The target is the phage head-tail adapter protein from Lactococcus.

Target sequence: MIKSEKTRKNTIKTNNGTMRTPVTFYGPGLDNSLDGRDGLGEKLYRAYAEVYNPSNKDRQVLTAKGVHRAVTVRIRDPLSSYQPENKQLAKIDDLRYSDIDWQVVDFHPDFQDRQFLVILLGGDQ

Starting nanobody, numbered sequentially rather than by an antibody scheme: QLQLVESGGGLVQAGGSMRLSCAASRNINIDFFGWHRQAPGKQRELVAYIEDGSTIYADSVKGRFTISRDNTKNTVYLQMNSLKVEDTAVYYCAAYIYSEGRLYWGQGTQVTVSS

All structures and binding outcomes here are predictions from modelled interfaces, not measurements.

## Variant 1

Tyr96Lys+Leu103Glu, both in the binder's CDR3, is predicted to bind far more weakly than the start. Originally, Tyr96 rests against target Gln60, Val61 and Ala64, while Leu103 meets target Gln60, Thr63 and Ala64 and makes a backbone hydrogen bond to that glutamine. The variant has no reliable pose, plausibly because charges suit this uncharged helical patch poorly. The start remains the working design.

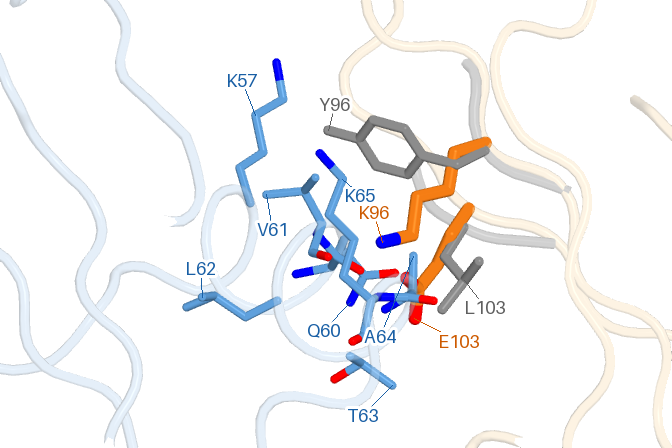
Tyr96Lys+Leu103Glu laid onto the earlier pose near target Gln60, Val61 and Ala64, with old side chains gray, new ones orange and target residues blue. The close-ups each come from a single predicted structure, whose polar contacts are dashed; the text follows the consensus of the predictions, so the two can differ.

## Variant 2

Tyr98Asn+Gly101Asp, also in CDR3, comes out far behind in the prediction. Tyr98 hydrogen-bonds to target Lys65 and Asp106 in the working design, and Gly101 only grazes target Lys57 and Gln60. Aspartate could in principle pair with that Lys57, but no dependable complex emerges, and the swaps' effects cannot be separated.

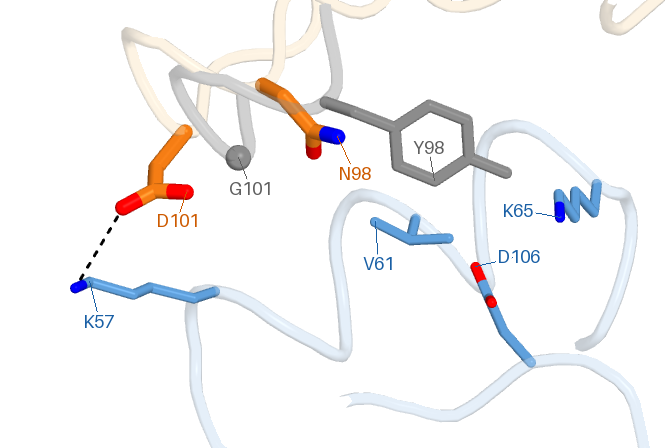
Tyr98Asn+Gly101Asp with target Lys57, Val61, Lys65 and Asp106.

## Variant 3

Tyr96Phe+Tyr98His is predicted to bind more tightly and becomes the working design. Phe96 lacks the hydroxyl but keeps a ring against target Gln60 and Val61, though no longer Ala64. His98 gives up the tyrosine's hydrogen bonds and merely brushes target Asp106. A less polar ring at 96 may suit the helix, but the contacts alone do not explain the gain.

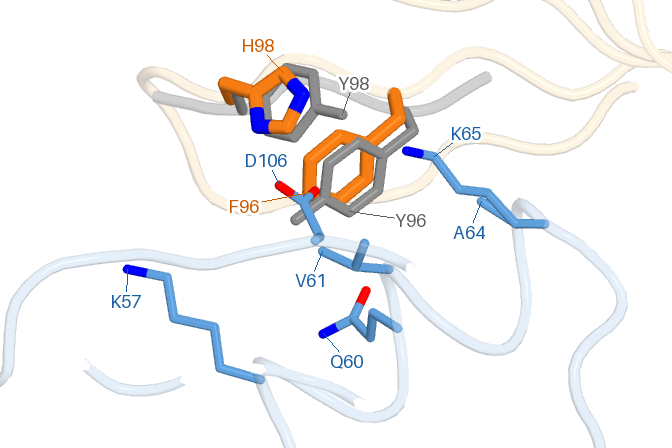
Tyr96Phe+Tyr98His with target Gln60, Val61, Lys65 and Asp106.

## Variant 4

With Phe32Trp+His98Val+Leu103Tyr, predicted affinity is much lower. In the working design, CDR1 residue Phe32 lies against target Ala64 and Lys65, Leu103 covers target Thr63 and Ala64, and His98 makes little contact. The variant cannot be placed with confidence; the larger rings at 32 and 103 may crowd the helix.

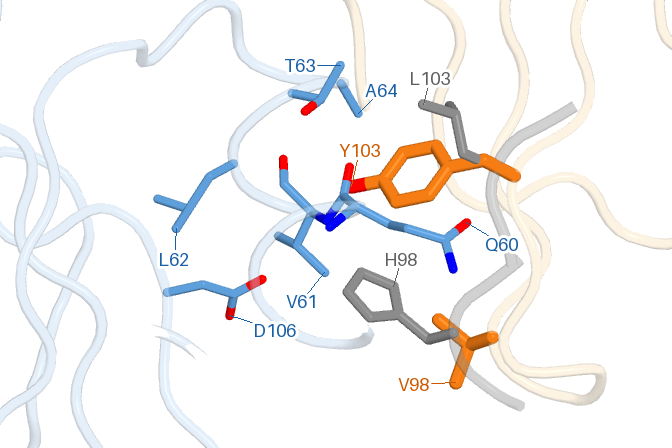
His98Val+Leu103Tyr laid onto the earlier pose near target Thr63, Ala64 and Asp106.

## Variant 5

Phe32Ile+His98Tyr is predicted to destabilize the complex. The binder adopts a different pose: position 32 leaves target Ala64 and Lys65 for target Tyr48, and the restored Tyr98 packs against and hydrogen-bonds to target Arg76. These new contacts apparently do not make up for the original arrangement.

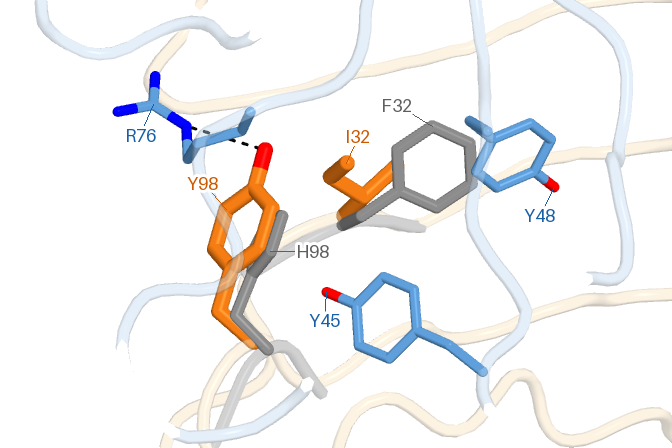
Phe32Ile+His98Tyr near target Tyr45, Tyr48 and Arg76, with the old binder laid onto the new pose.

## Variant 6

Phe32Val+Leu103Ala falls far behind the working design in the prediction. Both swaps shrink hydrophobic side chains that meet target Ala64, and no convincing pose remains. Alanine probably cannot fill the space that leucine occupies beside target Thr63 and Ala64, although this pair does not isolate the effect.

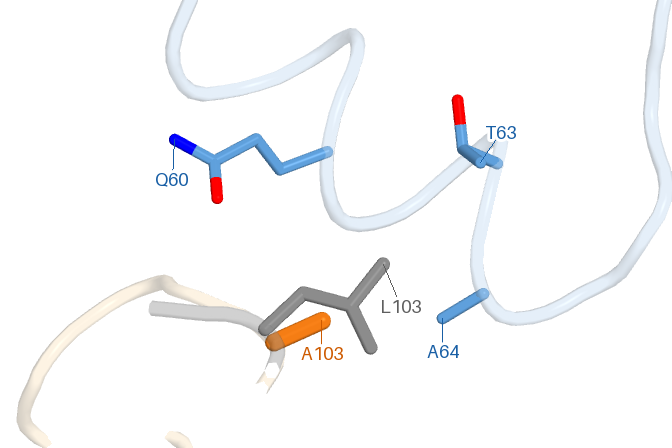
Leu103Ala laid onto the earlier pose near target Gln60, Thr63 and Ala64.

## Variant 7

Phe32Ile+Tyr49Lys+Phe96Tyr is predicted to bind much more weakly. Before the swaps, Phe32 and CDR2 residue Tyr49 both lean on target Lys65. The variant removes both rings, returns the hydroxyl to position 96 and has no trustworthy pose. Lost packing and repulsion between binder Lys49 and target Lys65 are plausible causes.

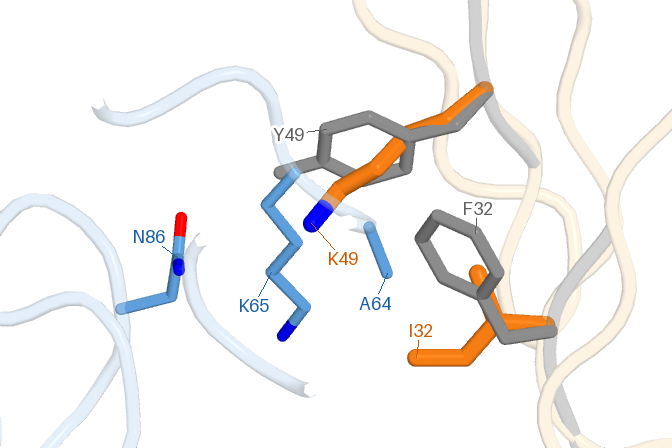
Phe32Ile+Tyr49Lys laid onto the earlier pose near target Ala64, Lys65 and Asn86.

## Variant 8

Phe32Asp+Glu51Tyr sharply lowers predicted affinity. Glu51, in CDR2, forms a salt bridge with target Lys65 that tyrosine cannot reproduce, and Asp32 puts a charge where a ring covers target Ala64. Either could contribute, and the variant's placement is too uncertain to distinguish them.

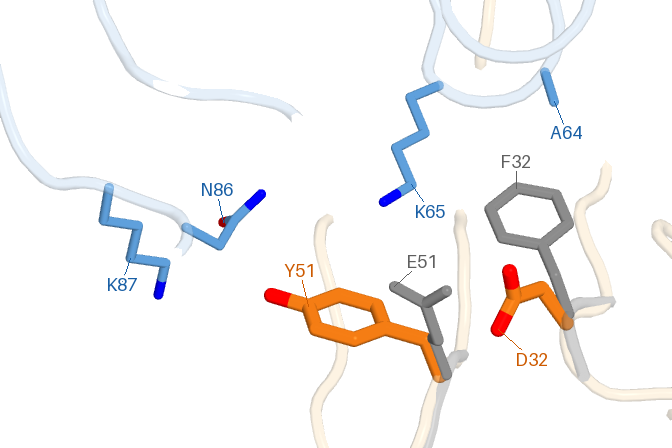
Phe32Asp+Glu51Tyr laid onto the earlier pose near target Ala64, Lys65 and Asn86.

## Variant 9

Tyr49Phe+Gly101Gln+Leu103Tyr is predicted to destabilize the complex greatly. The swaps remove a hydroxyl near target Lys65, add a side chain near target Lys57 and enlarge the residue against target Thr63 and Ala64. No reliable pose results. Tyr103 recurs from variant 4, which suggests, without proving, that its ring fits poorly.

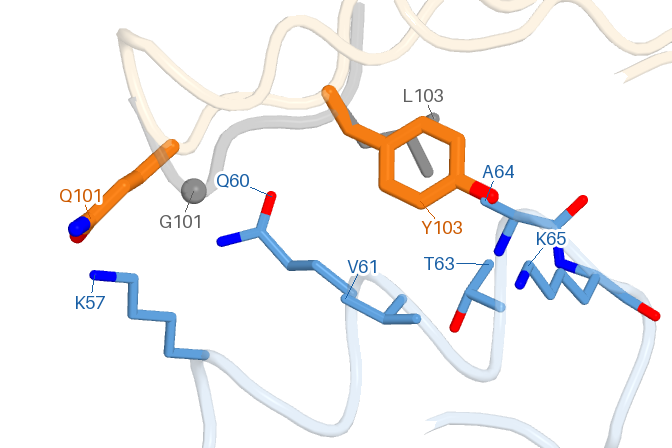
Gly101Gln+Leu103Tyr laid onto the earlier pose near target Lys57, Gln60, Thr63 and Ala64.

## Variant 10

Phe32Tyr+Gly101Glu leaves predicted affinity about unchanged and is not carried forward. Tyr32 stays against target Ala64 and hydrogen-bonds to its backbone, but loses the packing with target Lys65. Glu101 lies along target Lys57 and forms a salt bridge with it. The lost contact, or the cost of stripping water from polar groups, may offset these additions.

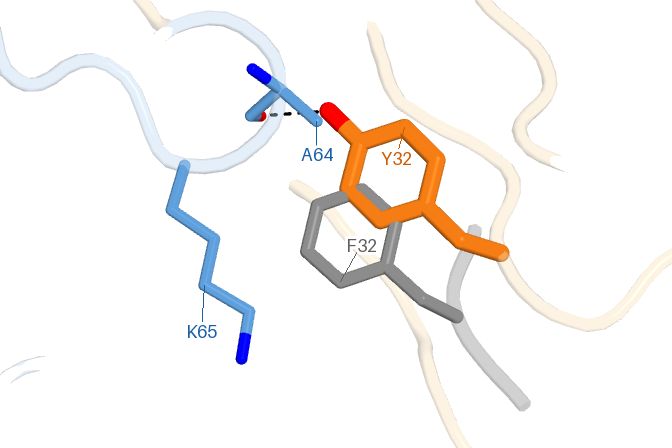
Phe32Tyr with target Ala64 and Lys65.

## Variant 11

For Phe32Gly+Arg102Lys, predicted binding is far weaker. Arg102, in CDR3, only skims target Gln60, and lysine preserves its charge. Glycine removes the whole side chain facing target Ala64 and Lys65 and may loosen CDR1. That seems the likelier cause, though there is no dependable pose to confirm it.

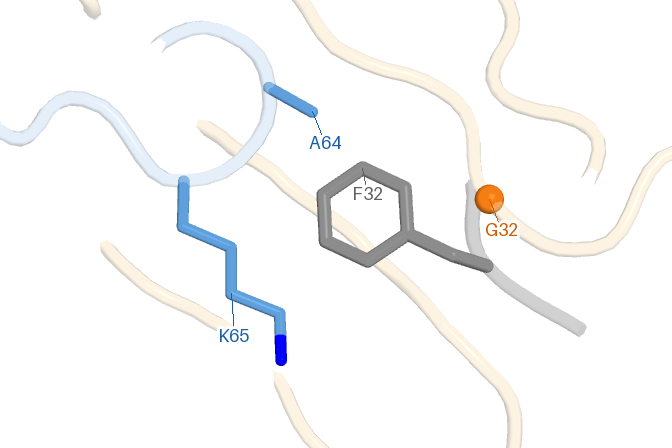
Phe32Gly with target Ala64 and Lys65.

## Variant 12

Phe32Asn+Gly101Tyr+Leu103Gln comes out far behind in the prediction. Amides replace both hydrophobic side chains on target Ala64, and a bulky ring replaces glycine near target Lys57 and Gln60. The binder finds no clear placement, consistent with a need for nonpolar packing on this helix.

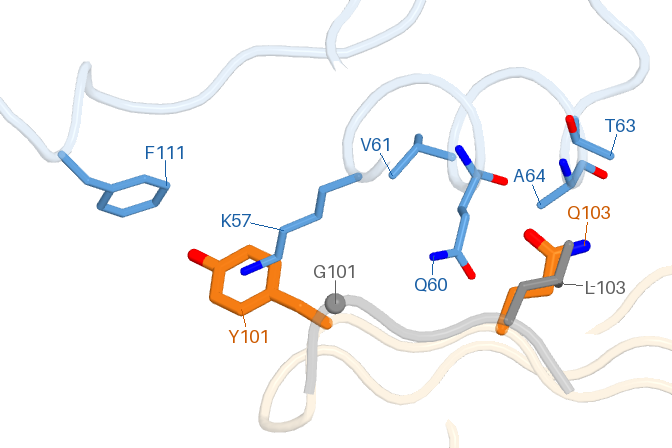
Gly101Tyr+Leu103Gln laid onto the earlier pose near target Lys57, Gln60, Thr63 and Ala64.

## Variant 13

Tyr49Thr+Leu103Ile is predicted to bind far more weakly. Threonine offers target Lys65 much less surface than tyrosine does. Isoleucine retains leucine's size but branches nearer the backbone, which could disturb the fit on target Thr63 and Ala64 or the hydrogen bond to target Gln60. Without a credible pose, both explanations remain open.

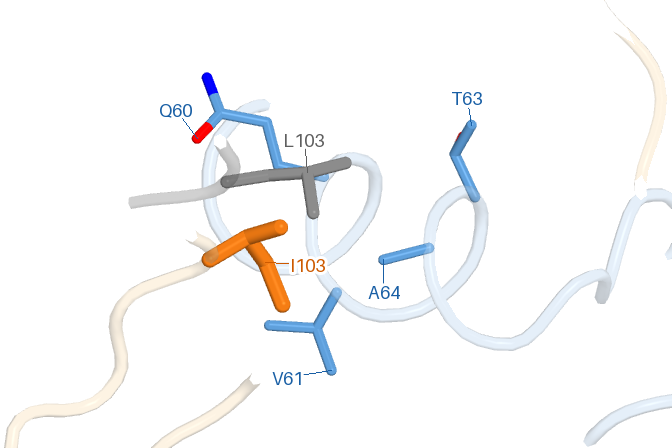
Leu103Ile with target Gln60, Val61, Thr63 and Ala64.

## Variant 14

With Tyr49His+Ile56Leu+Phe96Gln, predicted affinity drops steeply. Ile56, in CDR2, has no persistent target contact, so the other swaps are likelier causes. His49 presents a smaller, more polar ring to target Lys65, and Gln96 removes the aromatic surface against target Gln60 and Val61. No well-defined complex is obtained.

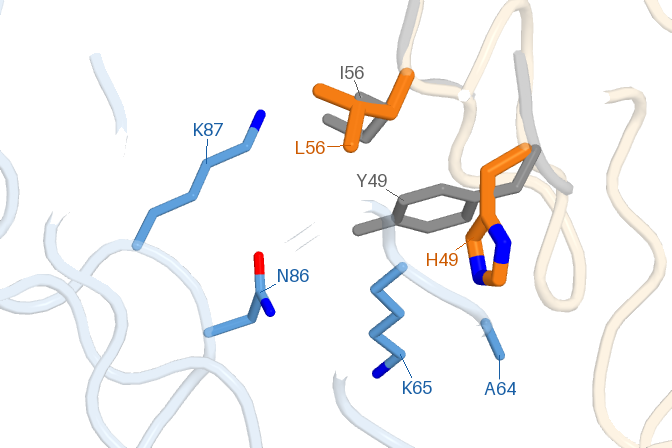
Tyr49His+Ile56Leu laid onto the earlier pose near target Lys65, Asn86 and Lys87.

## Variant 15

Ile28Thr+Phe32Val+Ile56Thr is predicted to stabilize the complex and becomes the working design. Val32 keeps the contacts with target Ala64 and Lys65, while positions 28 (CDR1) and 56 make no lasting contact before or after. Elsewhere, Phe96 gains packing against target Ala64, and Leu103 against target Gln60.

The smaller valine may let CDR3 settle closer, although the threonines could act indirectly. Because Val32 is accommodated here, the loss in variant 6 more likely reflects Leu103Ala or the combination.

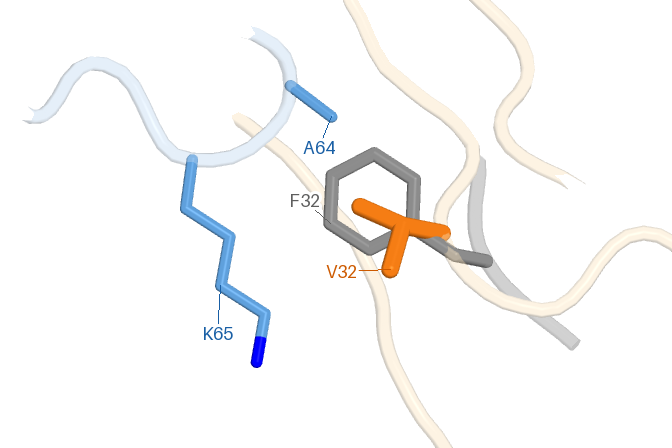
Phe32Val with target Ala64 and Lys65.

## Variant 16

Tyr49Asn+Phe96Tyr+Gly101Val lands far behind the new working design in the prediction. It removes the ring beside target Lys65, adds a hydroxyl near target Gln60, Val61 and Ala64, and replaces a flexible CDR3 glycine. The pose is unresolved. Since the start docks with Tyr96, the other swaps seem likelier sources of so large a loss.

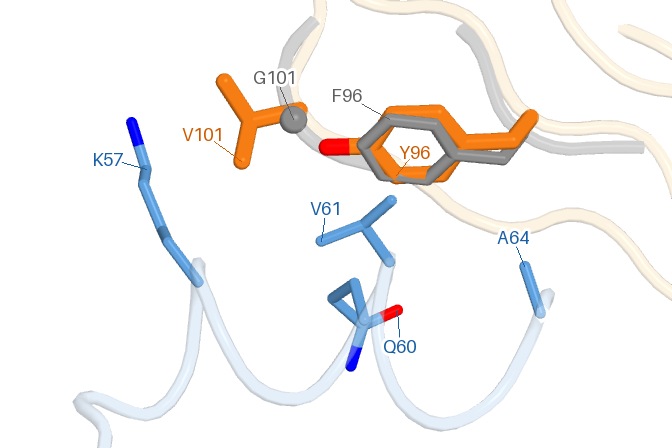
Phe96Tyr+Gly101Val laid onto the earlier pose near target Lys57, Gln60, Val61 and Ala64.

## Variant 17

Val32Gln+Gly101Ser is predicted to destabilize the complex severely. A longer, polar side chain replaces the valine against target Ala64 and Lys65, and serine adds a hydroxyl near target Lys57 and Gln60. No reliable placement follows. Poorer nonpolar packing at 32 is plausible, but an effect of Ser101 cannot be excluded.

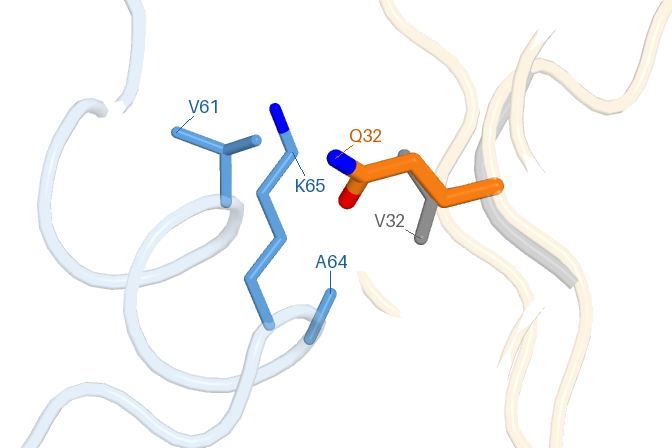
Val32Gln laid onto the earlier pose near target Val61, Ala64 and Lys65.

## Final design

Variant 15 is the best overall, carrying Ile28Thr+Phe32Val+Ile56Thr+Tyr96Phe+Tyr98His relative to the start. Its predicted affinity is far higher than the start's, and its interface is modelled with moderate confidence.

Final sequence: QLQLVESGGGLVQAGGSMRLSCAASRNTNIDVFGWHRQAPGKQRELVAYIEDGSTTYADSVKGRFTISRDNTKNTVYLQMNSLKVEDTAVYYCAAFIHSEGRLYWGQGTQVTVSS

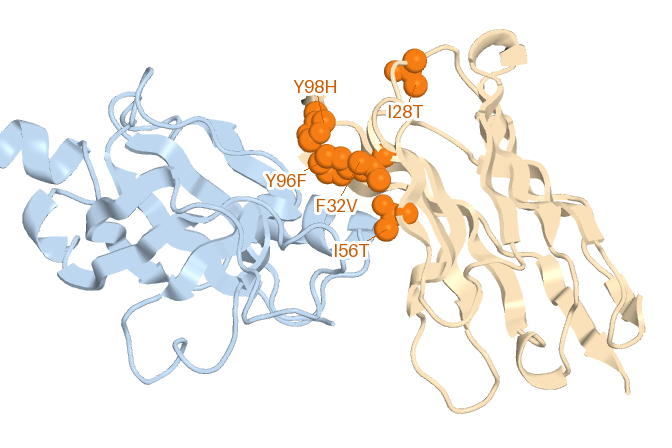
The whole final complex, with the target pale blue, the binder pale orange and side chains that differ from the start as orange spheres.

## What the predictions favor

The predictions favor nonpolar packing along the target helix from Gln60 to Lys65. Binder Phe96 covers target Gln60, Val61 and Ala64. Binder Leu103 covers target Gln60, Thr63 and Ala64 and adds a backbone hydrogen bond to Gln60. Binder position 32 needs a nonpolar surface against target Ala64: valine serves in the best design, and phenylalanine and tyrosine are accommodated. Hydrophobicity is no guarantee, since the variants with isoleucine or tryptophan there fall behind.

Target Lys65 is best met by an aromatic ring and a negative charge, supplied by binder Tyr49 and Glu51, although Glu51 also sits near the like-charged target Asp106. From the binder's framework, His36 hydrogen-bonds to the backbone of target Ala64, and Leu46 rests on target Gly66.

The predictions disfavor every variant that replaces binder Tyr49, Glu51 or Leu103, places a charge or amide at 32 or 96, or puts glycine at 32. Extra polar contacts from binder positions 98 and 101 bring no evident advantage. Because all swaps occur in combinations, these preferences are inferred from patterns across the variants.